Side-chain changes in a nanobody against an S1 motif protein

The target was an S1 motif domain-containing protein from Micrococcales.

Target sequence: MDDQLLVVGDVITATVTRSLPFGVLVEYADVSGLAKGVDGAPGDKLSLRVLEFDSSQRRFSAELA

Starting nanobody, numbered sequentially along its chain: AVQLQASGGGFVQPGGSLRLSCAASGFSVSDYAMGWFRQAPGKEREFVSAITALWGLTYYADSVKGRFTISRDNSKNTVYLQMNSLRAEDTATYYCAAIDYDGDSSETKFYWGQGTQVTVSS

Co-folded model of the target and the binder:
Amino acid sequence: MDDQLLVVGDVITATVTRSLPFGVLVEYADVSGLAKGVDGAPGDKLSLRVLEFDSSQRRFSAELA
Amino acid sequence: AVQLQASGGGFVQPGGSLRLSCAASGFSVSDYAMGWFRQAPGKEREFVSAITALWGLTYYADSVKGRFTISRDNSKNTVYLQMNSLRAEDTATYYCAAIDYDGDSSETKFYWGQGTQVTVSS
């Protein structure tokens, strides 16, 4: 798991770290992401589908699964 | 010094269009999420639109979806808000901001520009 990068299309469970006006920041396996168009409070768990992943910056984007 | 200057506001009749510009200096608009916010008299500042640094993903408040379009021109270091089908309820001071949520992990930082007035009235 930890030596495998995120794969576009996967469904993961990520934890909300911060709310933004346009979505929430989340974390999955120490990788930071942005879940678009969804509300959440820090600590919330969300089931997300990975839309984009940049391994060099260790960032992903996602939507509710 | 980081500076943002919003411009392009004005008086327009309902149904009209305006394009706002946000010229940045001291940083690249491609390095941060950029956003538009507005504040009408007696109301709280509210989110209008944003465009992300990575992948250029765009977001809109429900009240403006289908009427407003955010875009970014990296060669001019400028962000735009195209506003169509304007309504009286769009009357507000419009502000652009650089939104830094990748820096300090404890807080989202907003760097605000000066506002530009949009007035929609017949």
């Amino acid at each position: 798991m930890d030596d495998q990068l995120l794969v576009v299309g996967d469904v993961i469970t990520a934890t909300v770290t911060r709310s933004l006006p346009f979505g929430v920041l989340v974390e999955y396996a120490d990788v930071s992401g942005l879940a678009k168009g969804v509300d959440g409070a820090p600590g919330d768990k969300l089931s997300l589908r990975v839309l984009e992943f940049d391994s060099s910056q260790r960032r992903f984007s996602a939507e509710l699964a | 010094a980081v500076q943002l200057q919003a411009s392009g506001g004005g008086f327009v009749q309902p149904g009209g269009s305006l394009r706002l510009s946000c010229a940045a200096s001291g940083f690249s608009v491609s390095d941060y999420a950029m956003g538009w916010f507005r504040q009408a008299p007696g109301k709280e500042r509210e989110f209008v639109s944003a465009i992300t640094a990575l992948w250029g993903l765009t977001y809109y408040a429900d009240s403006v979806k289908g009427r407003f379009t955010i875009s970014r021109d990296n060669s001019k270091n400028t962000v735009y808000l195209q506003m169509n089908s304007l309504r009286a309820e769009d009357t507000a001071t419009y502000y652009c901001a650089a939104i830094d949520y990748d820096g300090d992990s404890s807080e989202t930082k907003f760097y605000w520009g000066q506002g530009t007035q949009v007035t929609v009235s017949s």

All structures and binding effects described here were predicted by computation rather than measured.

The first variant, Y101V in CDR3, was predicted to bind more weakly than the starting design, which remained the reference. The nanobody's Tyr101 had rested against target Leu20, Phe22 and Leu25 and made a backbone hydrogen bond with target Arg18. The variant could not be placed reliably on the target, perhaps because valine is too short to cover this hydrophobic patch.

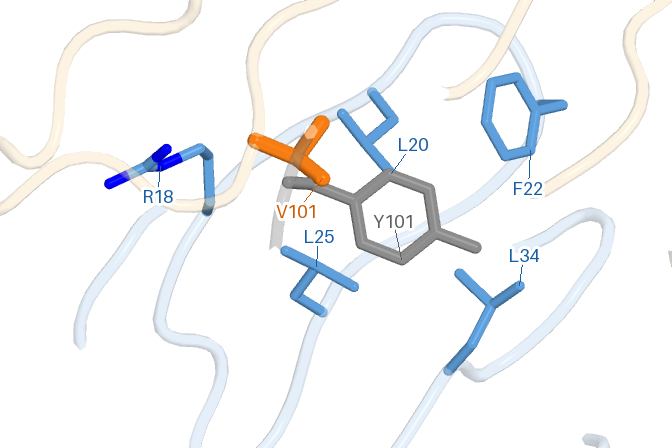
Y101V with target Arg18, Leu20, Phe22 and Leu25, showing the old side chain in gray, the new one in orange and target residues in blue. In every panel, a dashed line is a polar contact in that particular model; the discussion ignores those that don't recur across predictions.

F110W, also in CDR3, gave a predicted loss and was dropped. Phe110 had lain against target Pro21, a favorable pairing of an aromatic face with a proline ring. No dependable binding geometry emerged with tryptophan, whose larger ring system may not have fitted.

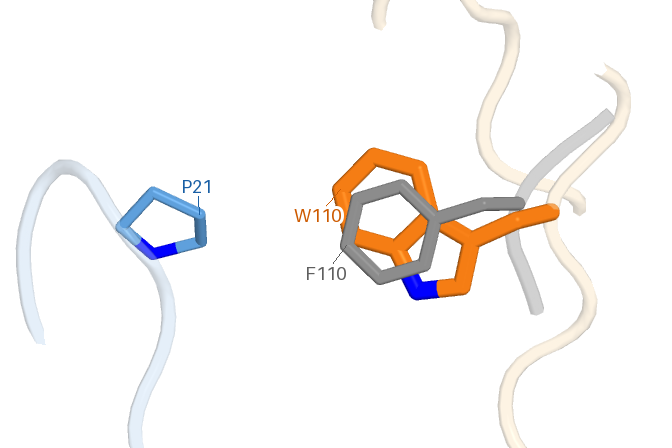
F110W beside target Pro21, with the variant overlaid on the reference pose.

L57N in CDR2 made a better predicted binder and became the reference. Leu57 had only grazed target Ser61, whereas Asn57 formed a hydrogen bond with target Glu52. Nearby, the nanobody's Leu54 gained contact with target Asp54, and its Trp55 with target Arg59. An amide probably suited this polar surface better than a hydrocarbon did.

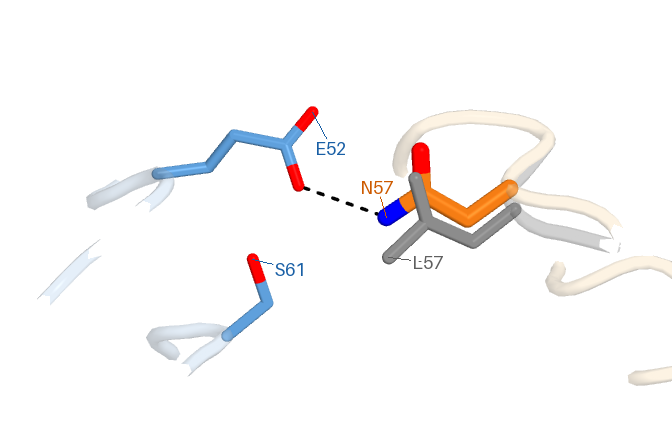
L57N with target Glu52 and Ser61.

With S106W in CDR3, the predicted loss was large, and serine was kept. Ser106 had shared a backbone hydrogen bond with target Arg18. The variant's placement was uncertain, but a bulky indole could have prevented the close approach that this bond requires.

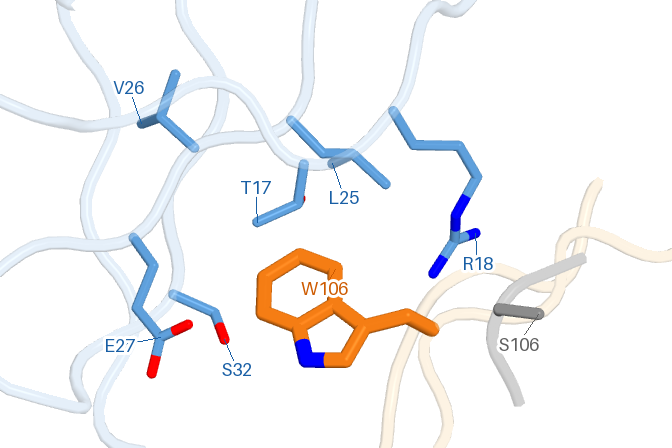
S106W overlaid on the reference pose, near target Thr17, Arg18, Leu25 and Glu27.

The CDR3 variant I99R was predicted to bind far more weakly and was set aside. Ile99 had made only marginal contact with target Phe22, and the arginine variant yielded no trustworthy complex. Losing so light a contact hardly explains the result; placing a long, charged side chain beside a hydrophobic patch may have been the greater cost.

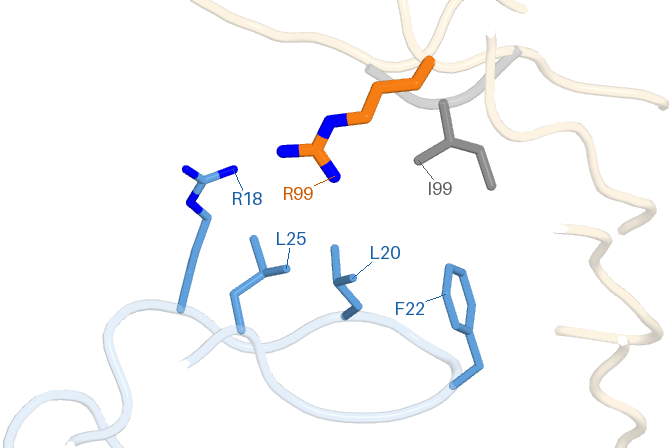
I99R overlaid on the reference pose, with target Arg18, Leu20, Phe22 and Leu25.

A53R in CDR2 brought a predicted gain and joined L57N in the reference. Ala53 had no consistent contact with the target, while the longer Arg53 reached target Gln57 and formed a hydrogen bond. It also lay close to the positive charge of target Arg59, but the added bond apparently outweighed any repulsion.

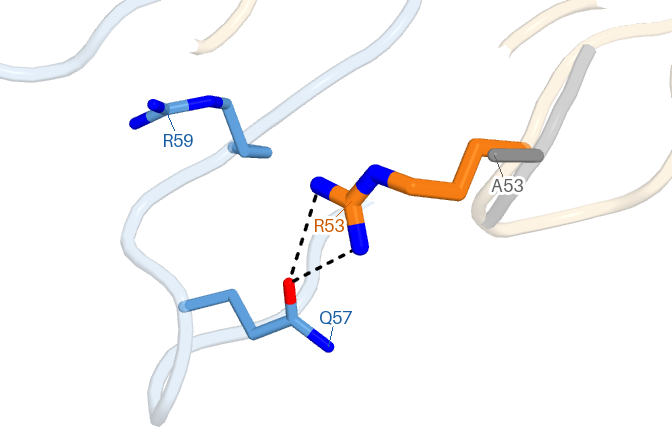
A53R with target Gln57 and Arg59.

At the same position, R53T produced a poorer predicted binder, so arginine stayed. Threonine lost the hydrogen bond to target Gln57 and found no lasting partner. Although its hydroxyl can form such bonds, it probably could not span the gap.

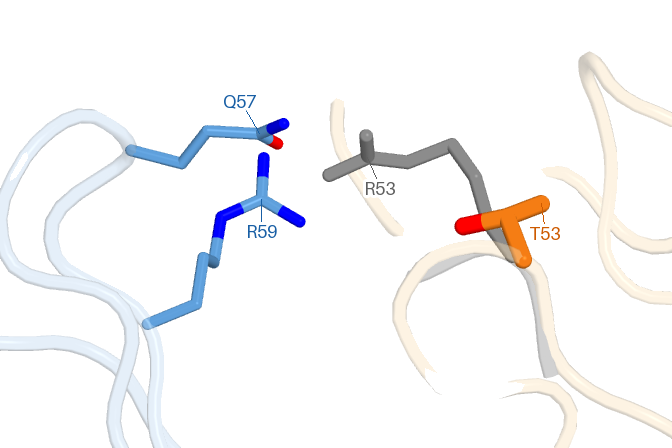
R53T with target Gln57 and Arg59.

W55M in CDR2 caused a large predicted loss and was discarded. Trp55 had spread across target Glu52, Phe53, Asp54, Arg59, Phe60 and Ser61, and methionine no longer reached target Phe53 or Ser61. Elsewhere in the nanobody, Arg53 lost its hydrogen bond to target Gln57, Leu54 its contact with target Asp54, and Thr108 its hydrogen bond to target Arg18. A rigid aromatic ring seemed to steady the wider interface in a way a flexible chain could not.

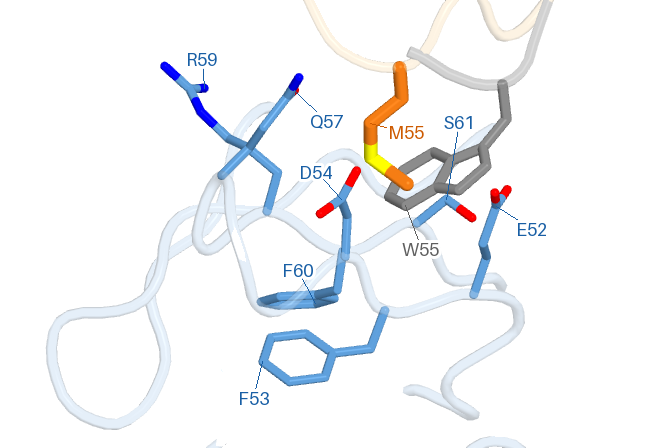
W55M with target Glu52, Phe53, Asp54, Arg59, Phe60 and Ser61.

The neighboring change, L54Q, was predicted to weaken binding and was not kept. Leu54 had leaned on target Asp54 and Arg59, while glutamine instead formed hydrogen bonds with target Asp54 and Gln57. Polar groups must give up bonds to water in order to pair, so the new bonds may not have repaid the lost packing.

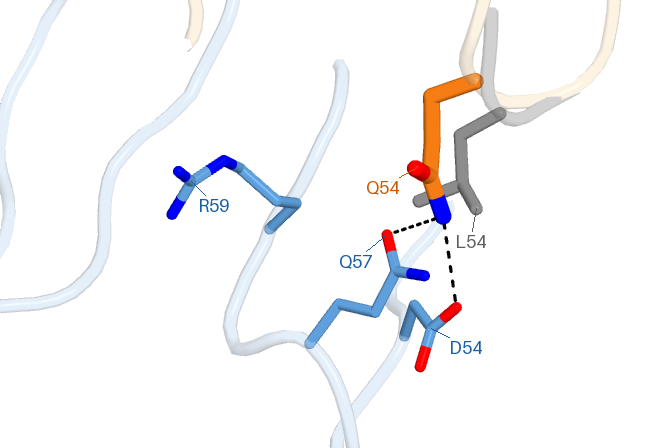
L54Q with target Asp54, Gln57 and Arg59.

R53K in CDR2 led to a predicted loss, leaving the reference unchanged. Lysine preserved the positive charge but held neither the bond to target Gln57 nor any other persistent contact. Together with alanine and threonine, it suggested that arginine's reach and hydrogen-bonding guanidinium group mattered more than charge alone.

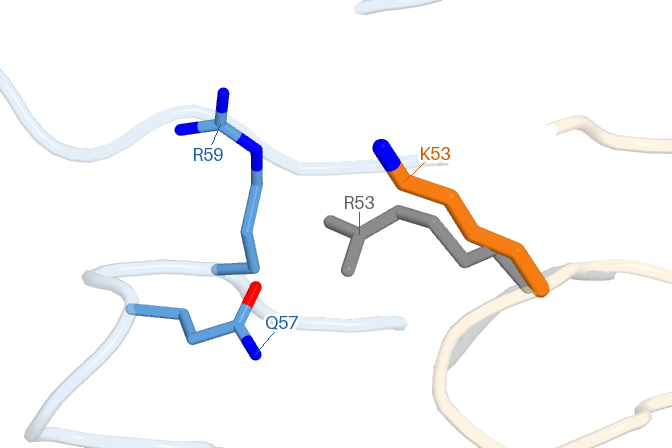
R53K with target Gln57 and Arg59.

The CDR2 variant Y59F was predicted to bind more tightly, and the reference became L57N+A53R+Y59F. Like tyrosine, Phe59 sat against target Phe22, Leu34 and Lys36, and the nanobody's Asn57 now touched that lysine too. Removing the hydroxyl may have suited this largely nonpolar site, although the ring's unchanged contacts did not establish why.

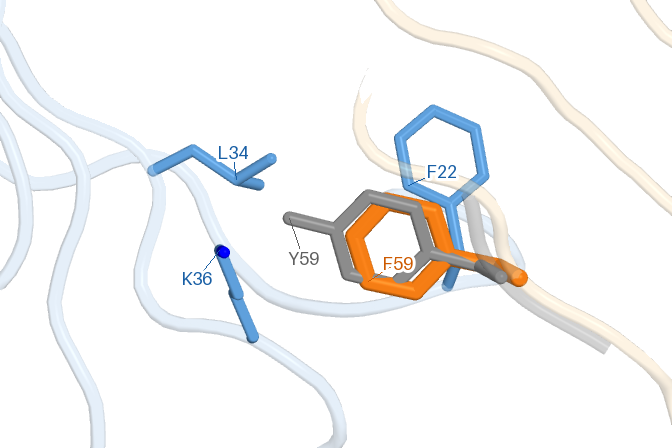
Y59F with target Phe22, Leu34 and Lys36.

A50Y in CDR2 gave a far poorer predicted binder and was dropped. The methyl group of Ala50 had already met target Phe22, probably leaving little room for a ring. Crowding remained an inference, since the variant could not be positioned with confidence.

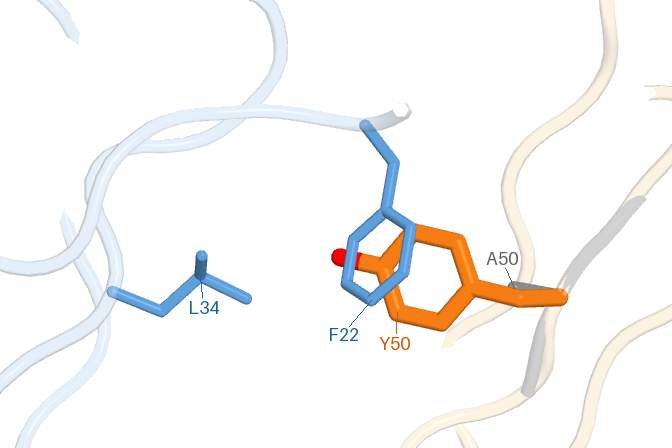
A50Y overlaid on the reference pose, with target Phe22 and Leu34.

For L54R in CDR2, the prediction was weaker binding, so leucine was retained. In this reference, Leu54 touched target Gln57 and Arg59. Arginine kept both contacts and added a hydrogen bond to that glutamine, but brought its positive charge near target Arg59, while the nanobody's Arg53 was no longer close to it. Repulsion may have contributed, and the glutamine variant had also pointed to a preference for nonpolar packing here.

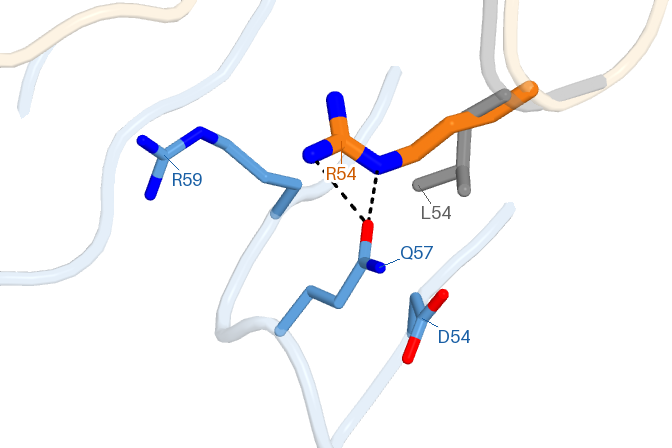
L54R with target Asp54, Gln57 and Arg59.

W55F in CDR2 left predicted binding about the same, and the reference kept tryptophan. Phenylalanine touched all the same target residues, including Phe53 and Ser61, which methionine had missed. The site therefore appeared to need an aromatic face, though not specifically an indole.

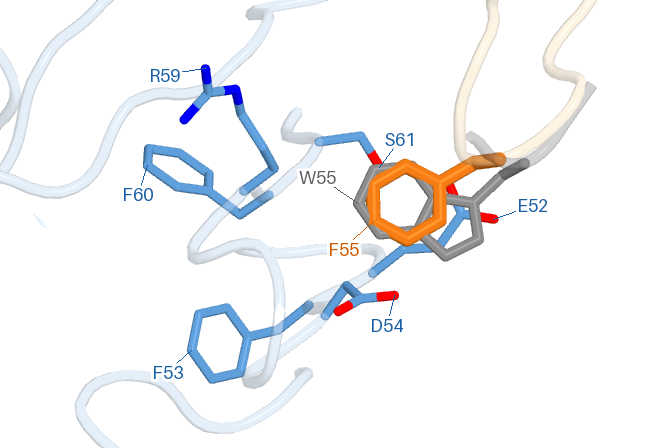
W55F with target Glu52, Phe53, Asp54, Arg59, Phe60 and Ser61.

Y101F in CDR3 resulted in a predicted loss and was not carried forward. Phe101 preserved the backbone hydrogen bond with target Arg18 and still covered target Leu20, Phe22 and Leu25, so the contacts did not explain the difference. The same removal of a hydroxyl had been favored at nanobody position 59, showing how much a change depends on its site.

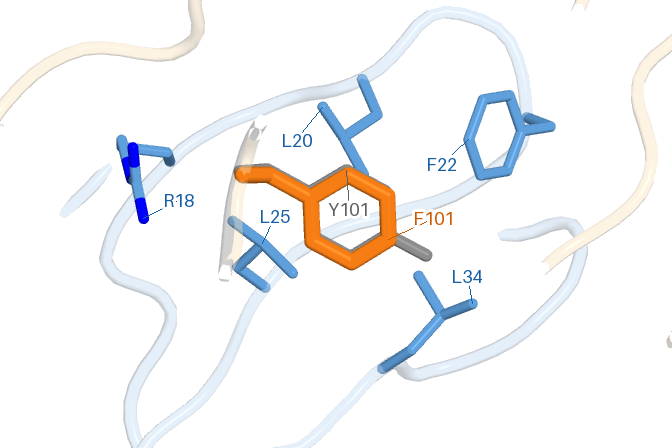
Y101F with target Arg18, Leu20, Phe22 and Leu25.

The CDR3 variant D102L was predicted to bind more weakly, and aspartate stayed. Asp102 had formed both a salt bridge and a backbone hydrogen bond with target Arg59. Leucine merely rested against that arginine, which was probably a poor substitute for pairing opposite charges.

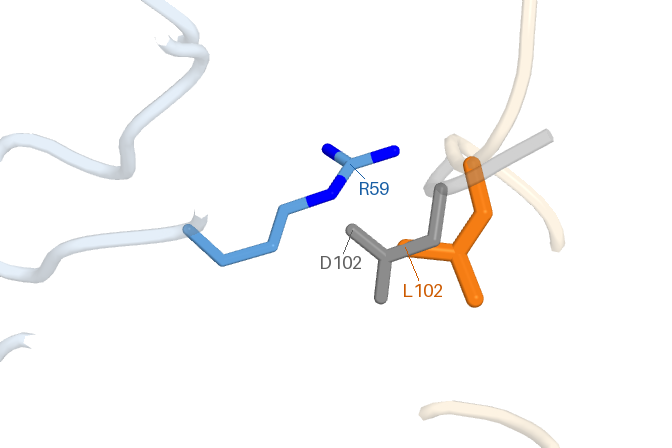
D102L beside target Arg59.

The best design overall was L57N+A53R+Y59F, with all its changes in CDR2. It was predicted to bind far more tightly than the starting nanobody, and its interface was modelled with confidence.

Final sequence: AVQLQASGGGFVQPGGSLRLSCAASGFSVSDYAMGWFRQAPGKEREFVSAITRLWGNTFYADSVKGRFTISRDNSKNTVYLQMNSLRAEDTATYYCAAIDYDGDSSETKFYWGQGTQVTVSS

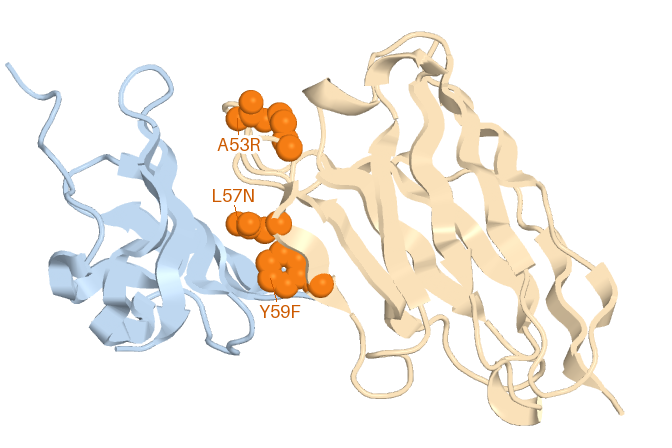
The final complex, with the target in pale blue, the nanobody in pale orange and the side chains of L57N+A53R+Y59F as orange spheres.

Against this target, the predictions favored a binder that covered the hydrophobic patch around target Leu20, Pro21, Phe22, Leu25 and Leu34 with well-fitted side chains. On the nanobody, that meant tyrosine at 101, phenylalanine at 59 and 110, and a small alanine at 50, alongside the untested framework residues Phe37 and Phe47. Nearby, the nanobody's Ser106 and Thr108 supplied hydrogen bonds to target Arg18.

For the more polar stretch from target Glu52 to Ser61, the predictions favored an aromatic ring at nanobody position 55 and leucine at 54. Around them, they favored specific polar pairs: Asn57 with target Glu52, Arg53 with target Gln57, and Asp102 with target Arg59. In the nanobody, they disfavored added bulk at 50, 106 and 110, arginine at 99, shorter side chains at 53 and 101, polar replacements at 54, and loss of the ring at 55 or the negative charge at 102.